Student: The target is a CMP/dCMP-type deaminase domain-containing protein from the Terrabacteria group: MEDHNRVASGDHTRHPEFELARWAANHLSPEERAQTTVYTSGEHCPMCAAAHGWVKLGRIVYAASSSQLAEWLQEFGVKPPRVRTLLIQEVITETEIIGPVPEFTEEIRELHRRFYGRKRAEG

The starting nanobody, numbered sequentially along its chain, is: DVQLQESGGGSVQAGGSLTLSCTASGLIPRDELLGWYRQAPGKERELIATIFSDGVSYYKDSVQGRFIITRDNTGDNTKSTVTLQMNRLKPEDTAVYYCNTVDLSDGRETWGQGTRVTVSS

Modelled complex:
């Protein structure tokens, strides 16, 4: 899921996970980056996963998987992007990955439903 | 002109808990991190946790699981409060803790005045 303000500026690459990785590469030492945990509501897309791997950030914890998010978008009538749904593990190696976290599934799903429902109602 | 107001520091015995709070105002809805650094005596300032407006967060592993960063934005996104819940505190957590914002569009940072945390054994 993308931050609405950053995507609305026309730069669809400005995902929070990507921005964090790029910021870390420029402001943190390699040791600081390796000793980290990143928490996010949705599994990293391939772009974000690759950035995380190049920067050598540490553990990832995500609540909803990319396949869950893709299924919800289809249910909500949202056209899928041109980016394949890949597992983080299919993109990067040597990184501890924890997810999905089932107890948050319905909360995350409802947030996406409200986001896309509001957008369609507003036109 | 981002303005930061910090609170919540103090003294506590090892094993105890403290909650730090920082309210950032004057924000323009855009890419920014709000978070916490700390500086122990004789040490360099280090980032311990930071968080985006949508909740994506970063933790230094030495505090992961003990510290919890959360962020609450006002409806117009011109003000945010970031909270650091610090649990199971250890003497090595003794430091001055600084609230920090980073504007990711240009790298501009704003720093709080610092809040002292002392953990006694």
């Amino acid at each position: 899921m993308e931050d609405h303000n950053r995507v609305a500026s026309g730069d669809h690459t400005r995902h929070p996970e990507f921005e964090l990785a790029r910021w870390a590469a420029n402001h943190l030492s390699p040791e600081e980056r390796a000793q980290t945990t990143v928490y996010t509501s949705g599994e990293h897309c391939p772009m974000c996963a690759a950035a995380h791997g190049w920067v050598k950030l540490g553990r990832i914890v995500y609540a909803a998987s990319s396949s869950q998010l893709a299924e919800w978008l289809q249910e909500f009538g949202v056209k899928p992007p041109r980016v394949r749904t890949l597992l983080i593990q299919e993109v990067i190696t040597e990184t501890e990955i924890i997810g999905p976290v089932p107890e948050f599934t319905e909360e995350i799903r409802e947030l996406h439903r409200r986001f896309y429902g509001r957008k369609r109602a507003e036109g | 002109d981002v303005q930061l107001q910090e609170s919540g520091g103090g003294s506590v015995q090892a094993g105890g808990s403290l909650t730090l709070s920082c309210t950032a105002s004057g924000l323009i809805p855009r890419d920014e991190l709000l978070g916490w650094y700390r500086q122990a005596p004789g040490k360099e300032r280090e980032l311990i946790a930071t968080i985006f407006s949508d909740g994506v967060s970063y933790y230094k592993d030495s505090v992961q699981g003990r510290f919890i960063i959360t962020r609450d934005n006002t409806g117009d996104n011109t003000k945010s409060t970031v909270t650091l819940q610090m649990n199971r505190l250890k003497p090595e957590d003794t430091a001055v803790y600084y609230c920090n914002t980073v504007d990711l569009s240009d790298g501009r940072e704003t720093w709080g005045q610092g809040t002292r945390v002392t953990v006694s054994s």

Tutor: Every structure and binding outcome here comes from computation, not measurement.

Student: The first step is Leu33→Val in the binder's CDR1. Would you keep it or drop it?

Tutor: Drop it; predicted binding suffers badly. Leu33 rests against the target's helical Trp23, whereas the valine variant has no reliable placement. The shorter side chain may not reach the indole ring well enough.

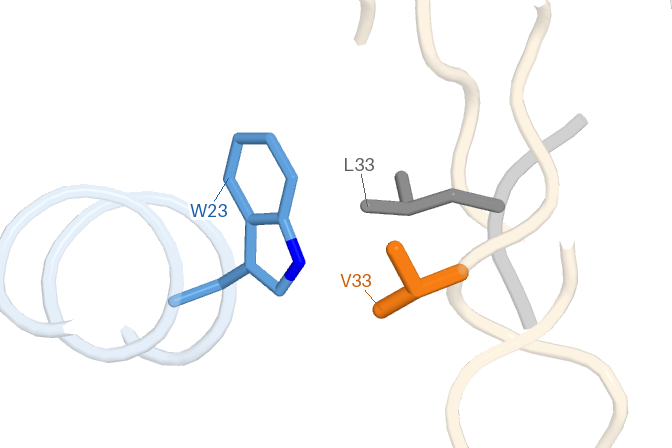
Leu33→Val beside the target's Trp23, with the old side chain gray, the new one orange and target residues blue. Dashes in these pictures mark polar contacts in a single prediction; the text follows the consensus of the predictions, so the two can differ.

Student: Statement: Pro29→Ser in CDR1 with Phe52→Met in CDR2 would impair recognition. True?

Tutor: Not true; predicted recognition improves greatly, and this becomes the baseline. Neither residue at binder position 29 holds a steady contact. Phe52 touches the target's Arg6, Pro16, Glu19 and Leu20, while Met52 keeps only Pro16. Flexible methionine might fit more easily, but the contacts don't explain the gain, and neither replacement can take sole credit.

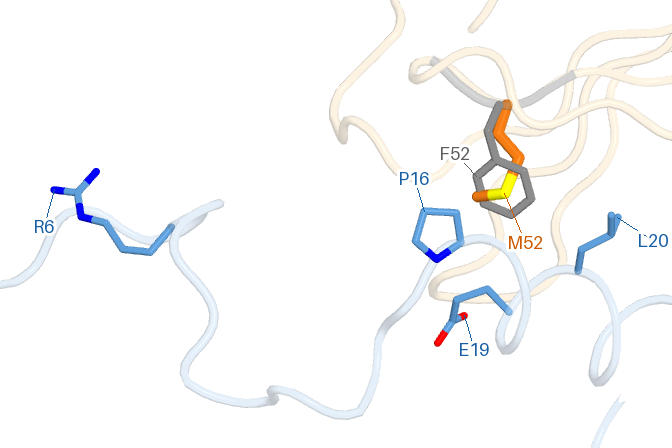
Phe52→Met with the target's Arg6, Pro16, Glu19 and Leu20.

Student: Assess whether Asp31→Gly in CDR1 with Ser57→Pro in CDR2 damages binding.

Tutor: It does; predicted binding falls sharply, with no dependable pose. In the baseline, Asp31 forms a salt bridge with the target's Arg14, and Ser57 makes a backbone hydrogen bond with the target's Tyr39. Glycine has no charge and proline no backbone NH, so either could be responsible.

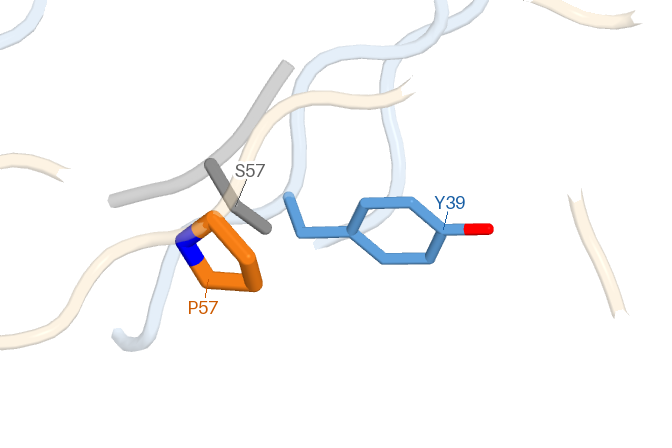
Ser57→Pro beside the target's Tyr39.

Student: Would you keep Leu33→Lys with Tyr58→Glu in CDR2?

Tutor: Drop them; binding is predicted to be far worse, and the binder's placement becomes uncertain. Besides Leu33's contact with Trp23, the baseline has Tyr58 against the target's Leu20, Leu28 and Thr36, hydrogen-bonding to the Glu32 backbone. Putting charges on these largely nonpolar surfaces is probably costly.

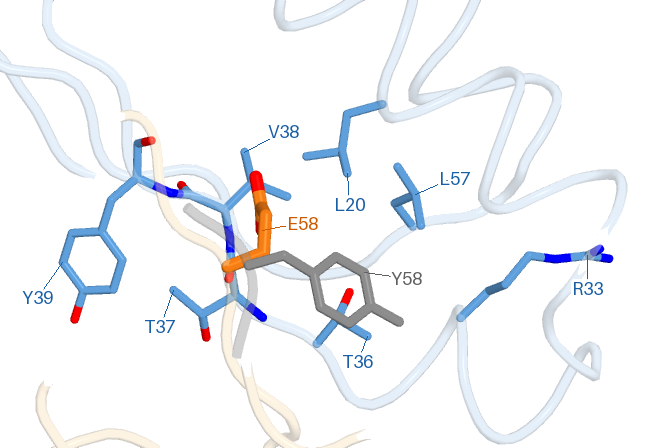
Tyr58→Glu laid onto the baseline pose, with target residues including Leu20, Thr36 and Val38.

Student: Statement: Leu104→Pro in CDR3 would impair recognition. True?

Tutor: True, the model has recognition impaired. Leu104 lies against the target's Trp23, but proline only grazes its Glu19. The binder's Asp61 gains a hydrogen bond to the target's Thr36 backbone, apparently too little to repay the lost tryptophan contact.

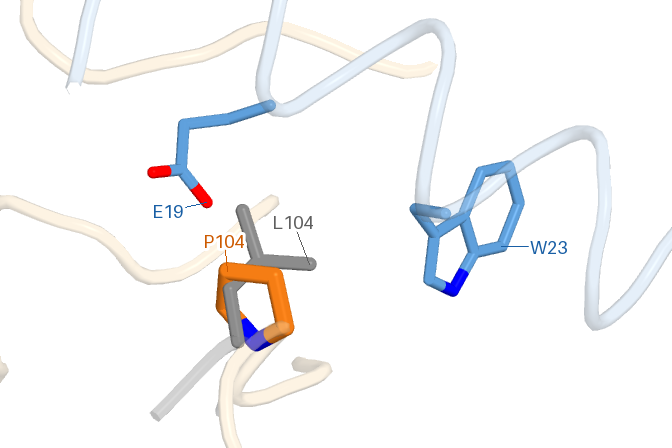
Leu104→Pro with the target's Glu19 and Trp23.

Student: Assess whether Asp31→Leu with Ser57→Thr damages binding.

Tutor: It does; expected binding drops steeply, and no trustworthy pose emerges. Leucine cannot form the salt bridge to the target's Arg14, and threonine's branch might disturb the backbone pairing with Tyr39. Their effects can't be separated.

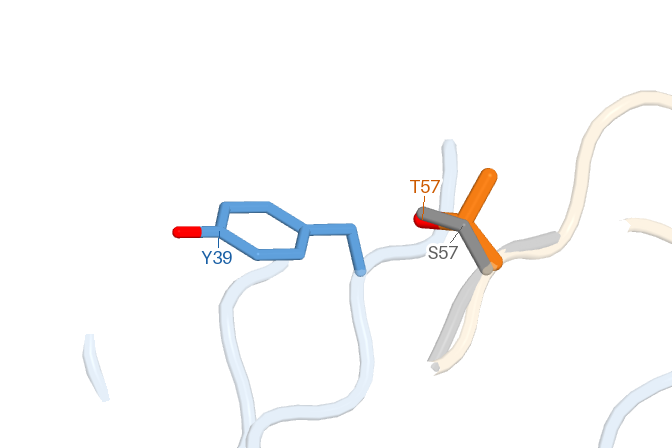
Ser57→Thr beside the target's Tyr39.

Student: And Ser57→Leu alone: keep or drop?

Tutor: Drop it; predicted binding suffers. Leucine preserves the backbone hydrogen bond to the target's Tyr39 and even adds contact with that residue, so the contacts don't account for the loss.

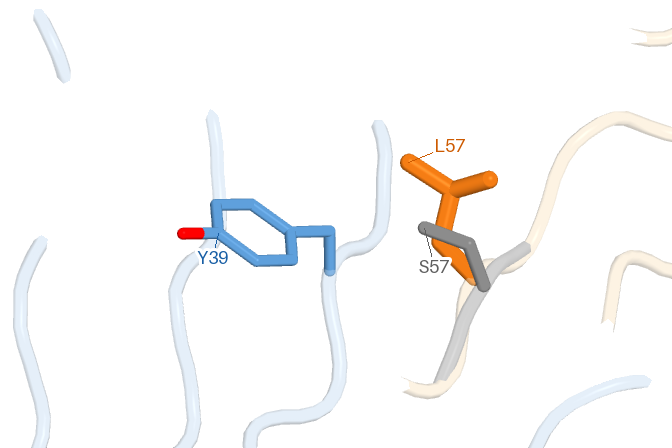
Ser57→Leu beside the target's Tyr39.

Student: Statement: Leu33→Phe with Ser57→Pro would impair recognition. True?

Tutor: True, predicted recognition is severely impaired, leaving the pose unresolved. Phenylalanine may crowd the target's Trp23 where leucine fits, but proline again threatens the backbone bond to Tyr39, so the ring alone can't be blamed.

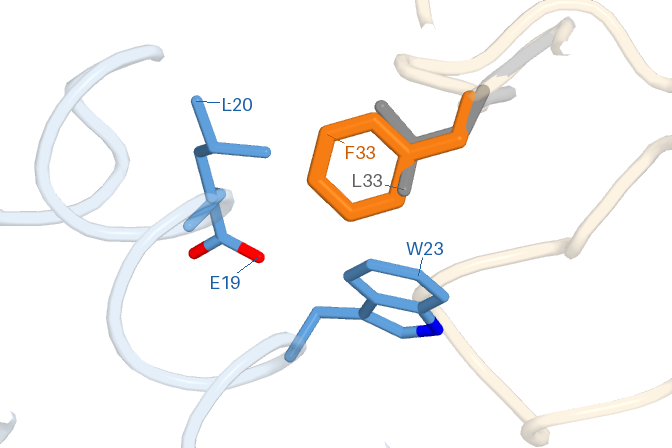
Leu33→Phe laid onto the baseline pose, with the target's Glu19, Leu20 and Trp23.

Student: Assess whether Gly55→Leu with Tyr58→Asn, both in CDR2, damages binding.

Tutor: It does; computed binding weakens. Gly55 only brushes the target's Tyr39, while Leu55 makes a backbone hydrogen bond with its Ser41. Asn58 keeps Leu20 and Thr36 and gains Val38, but loses Leu28 and the Glu32 bond. The binder's Asp54, Val56 and Asp61 also lose contacts, though Met52 and Leu104 reach the target's Glu19. A shifted loop or a polar amide among nonpolar neighbors could explain the decline.

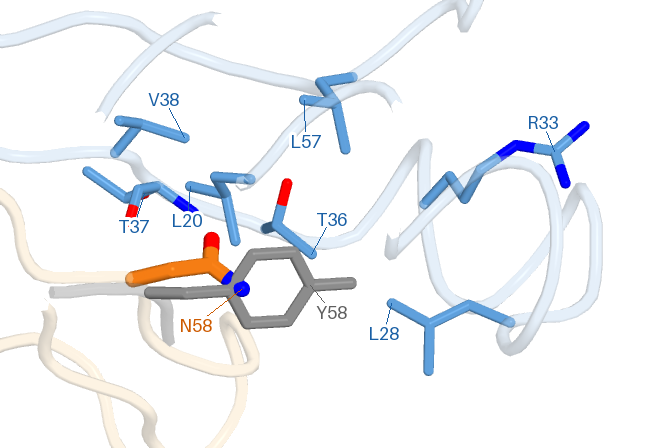
Tyr58→Asn with target residues including Leu20, Leu28, Thr36 and Val38.

Student: Would you keep Leu33→Pro?

Tutor: Drop it; predicted binding is much weaker. Proline scarcely reaches the target's Trp23, and a new contact there from the binder's Thr50 doesn't compensate. As with valine, insufficient reach is a plausible cause.

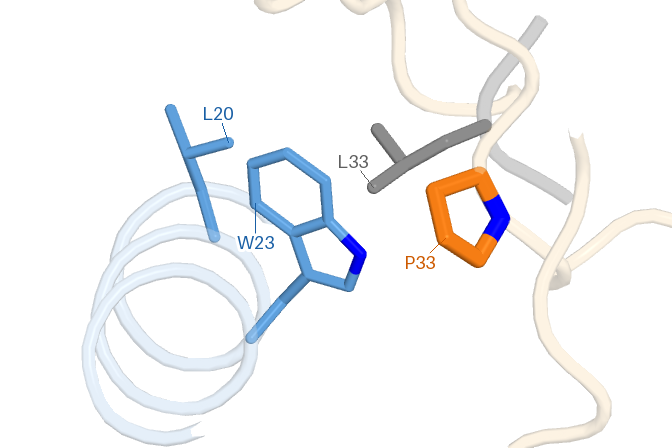
Leu33→Pro with the target's Leu20 and Trp23.

Student: Statement: Tyr59→Asp in CDR2 would impair recognition. True?

Tutor: True, and the predicted loss is large. Both residues bond backbone to backbone with the target's Thr37 and touch its Tyr39, but a small carboxylate is probably a poor substitute for an aromatic ring. The binder's Gln64 also stops leaning on Thr37, and its Val102 leaves Trp23.

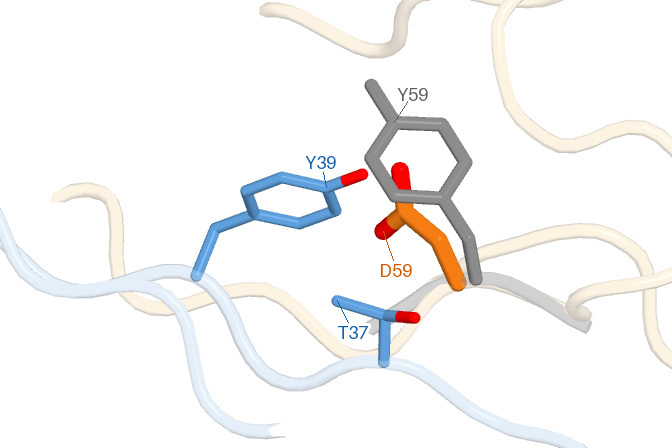
Tyr59→Asp with the target's Thr37 and Tyr39.

Student: Assess whether Val56→Leu in CDR2 with Val102→Tyr in CDR3 damages binding.

Tutor: It doesn't; predicted binding improves, giving a new baseline. Leu56 retains the target's Pro16 and Thr40 and adds Glu17 and Leu20. Tyr102 stays on Trp23 and extends to His27, with a hydrogen bond. The larger side chains seem to cover the helical surface better, though their shares are unknown. Meanwhile, the binder's Tyr58 loses its Glu32 bond, and Asp31 sits near the target's like-charged Glu19.

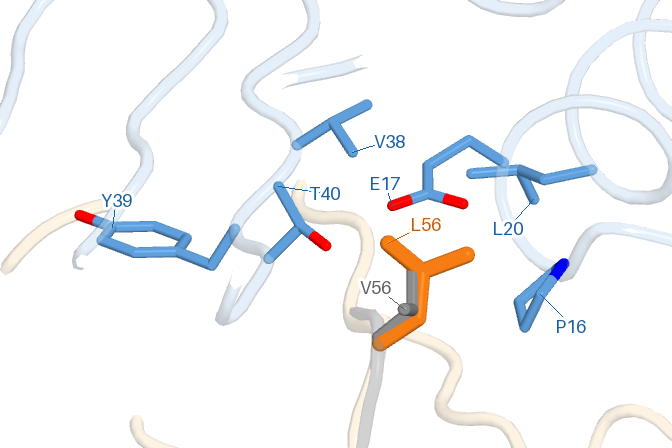
Val56→Leu with target residues including Pro16, Glu17, Leu20 and Thr40.

Student: Asp31→Lys with Tyr59→Phe: keep or drop?

Tutor: Drop them; modelled binding suffers. Lysine removes the like-charge pairing with the target's Glu19 but trades the Arg14 salt bridge for a hydrogen bond to that residue's backbone. Phe59 keeps tyrosine's contacts. Elsewhere, the binder's Tyr58 regains its Glu32 bond, while Asp54 and Gln64 lose touch with Pro16 and Thr37, respectively. I suspect the charge reversal, but it isn't isolated.

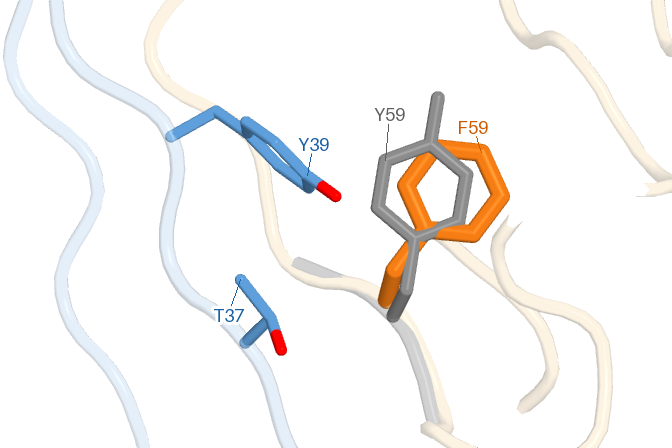
Tyr59→Phe with the target's Thr37 and Tyr39.

Student: Statement: Leu33→Gln would impair recognition. True?

Tutor: True, predicted recognition is impaired, even though the binder's Asp31 no longer sits close to Glu19. Glutamine still reaches the target's Trp23, which suggests that length isn't enough and a nonpolar tip matters too.

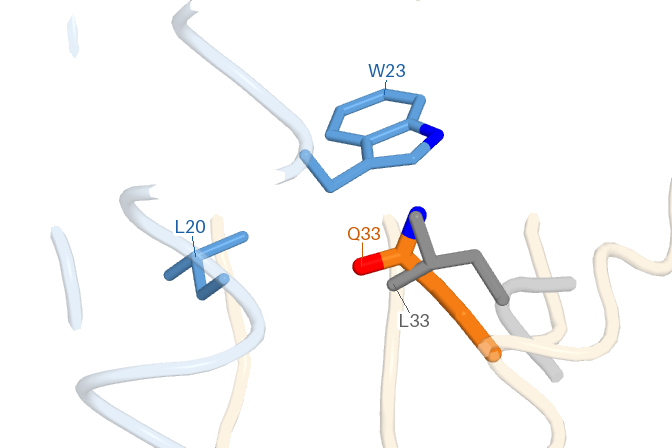
Leu33→Gln with the target's Leu20 and Trp23.

Student: Assess whether Tyr58→Leu damages binding.

Tutor: It doesn't; predicted binding improves, so it is carried forward. Leucine keeps the target's Leu20 and Thr36 and exchanges Leu28 for Val38. Asparagine had the same partners, but leucine's hydrocarbon probably suits them better. The binder's Thr50 now meets Trp23 and Asp31 is clear of Glu19, although Tyr102 loses its hydrogen bond to His27.

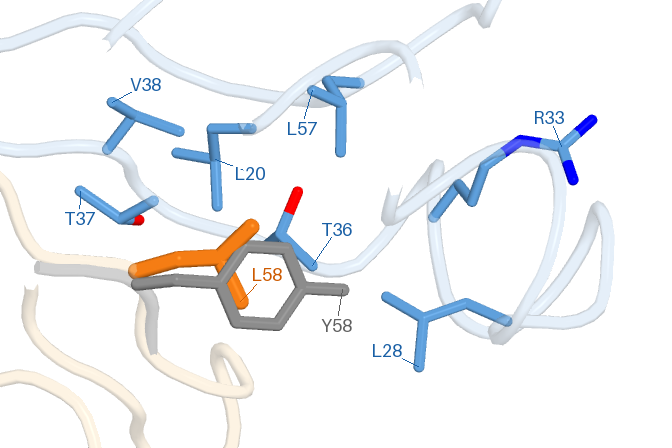
Tyr58→Leu with target residues including Leu20, Leu28, Thr36 and Val38.

Student: Which design is best overall?

Tutor: This last one, carrying Pro29→Ser, Phe52→Met, Val56→Leu, Tyr58→Leu and Val102→Tyr. It is predicted to bind far better than the start, with a confidently modelled interface: DVQLQESGGGSVQAGGSLTLSCTASGLISRDELLGWYRQAPGKERELIATIMSDGLSLYKDSVQGRFIITRDNTGDNTKSTVTLQMNRLKPEDTAVYYCNTYDLSDGRETWGQGTRVTVSS

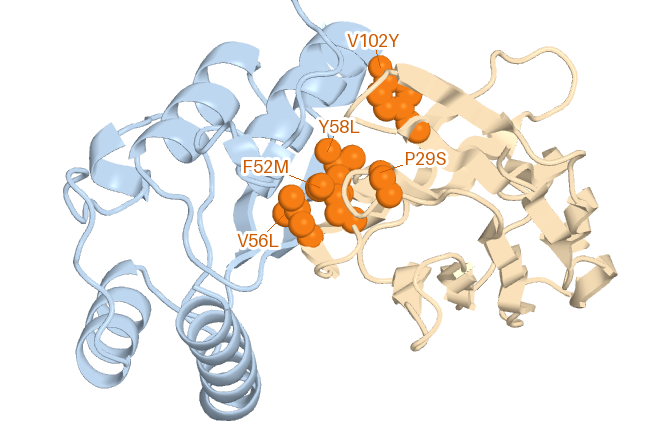
The final complex, with the target pale blue, the binder pale orange and side chains that differ from the start as orange spheres.

Student: So what does this target want from a binder?

Tutor: The predictions favor nonpolar cover for its helical face. The target's Trp23 is surrounded by the binder's Leu33, Leu47, Thr50, Tyr102 and Leu104, while Met52, Leu56 and Leu58 cover the patch formed by Pro16, Leu20 and Val38.

They also favor backbone pairing from binder Ser57 and Tyr59 to target Tyr39 and Thr37, supported by hydrogen bonds from the framework's Asp61 and Gln64. An acid at binder position 31 appears useful opposite Arg14, though it never changes alone.

In the binder, they argue against short or polar residues at 33, proline at 104, leucine at 57 and aspartate at 59. Proline at 57 and polar or charged residues at 58 also look unfavorable, but that evidence comes only from paired replacements.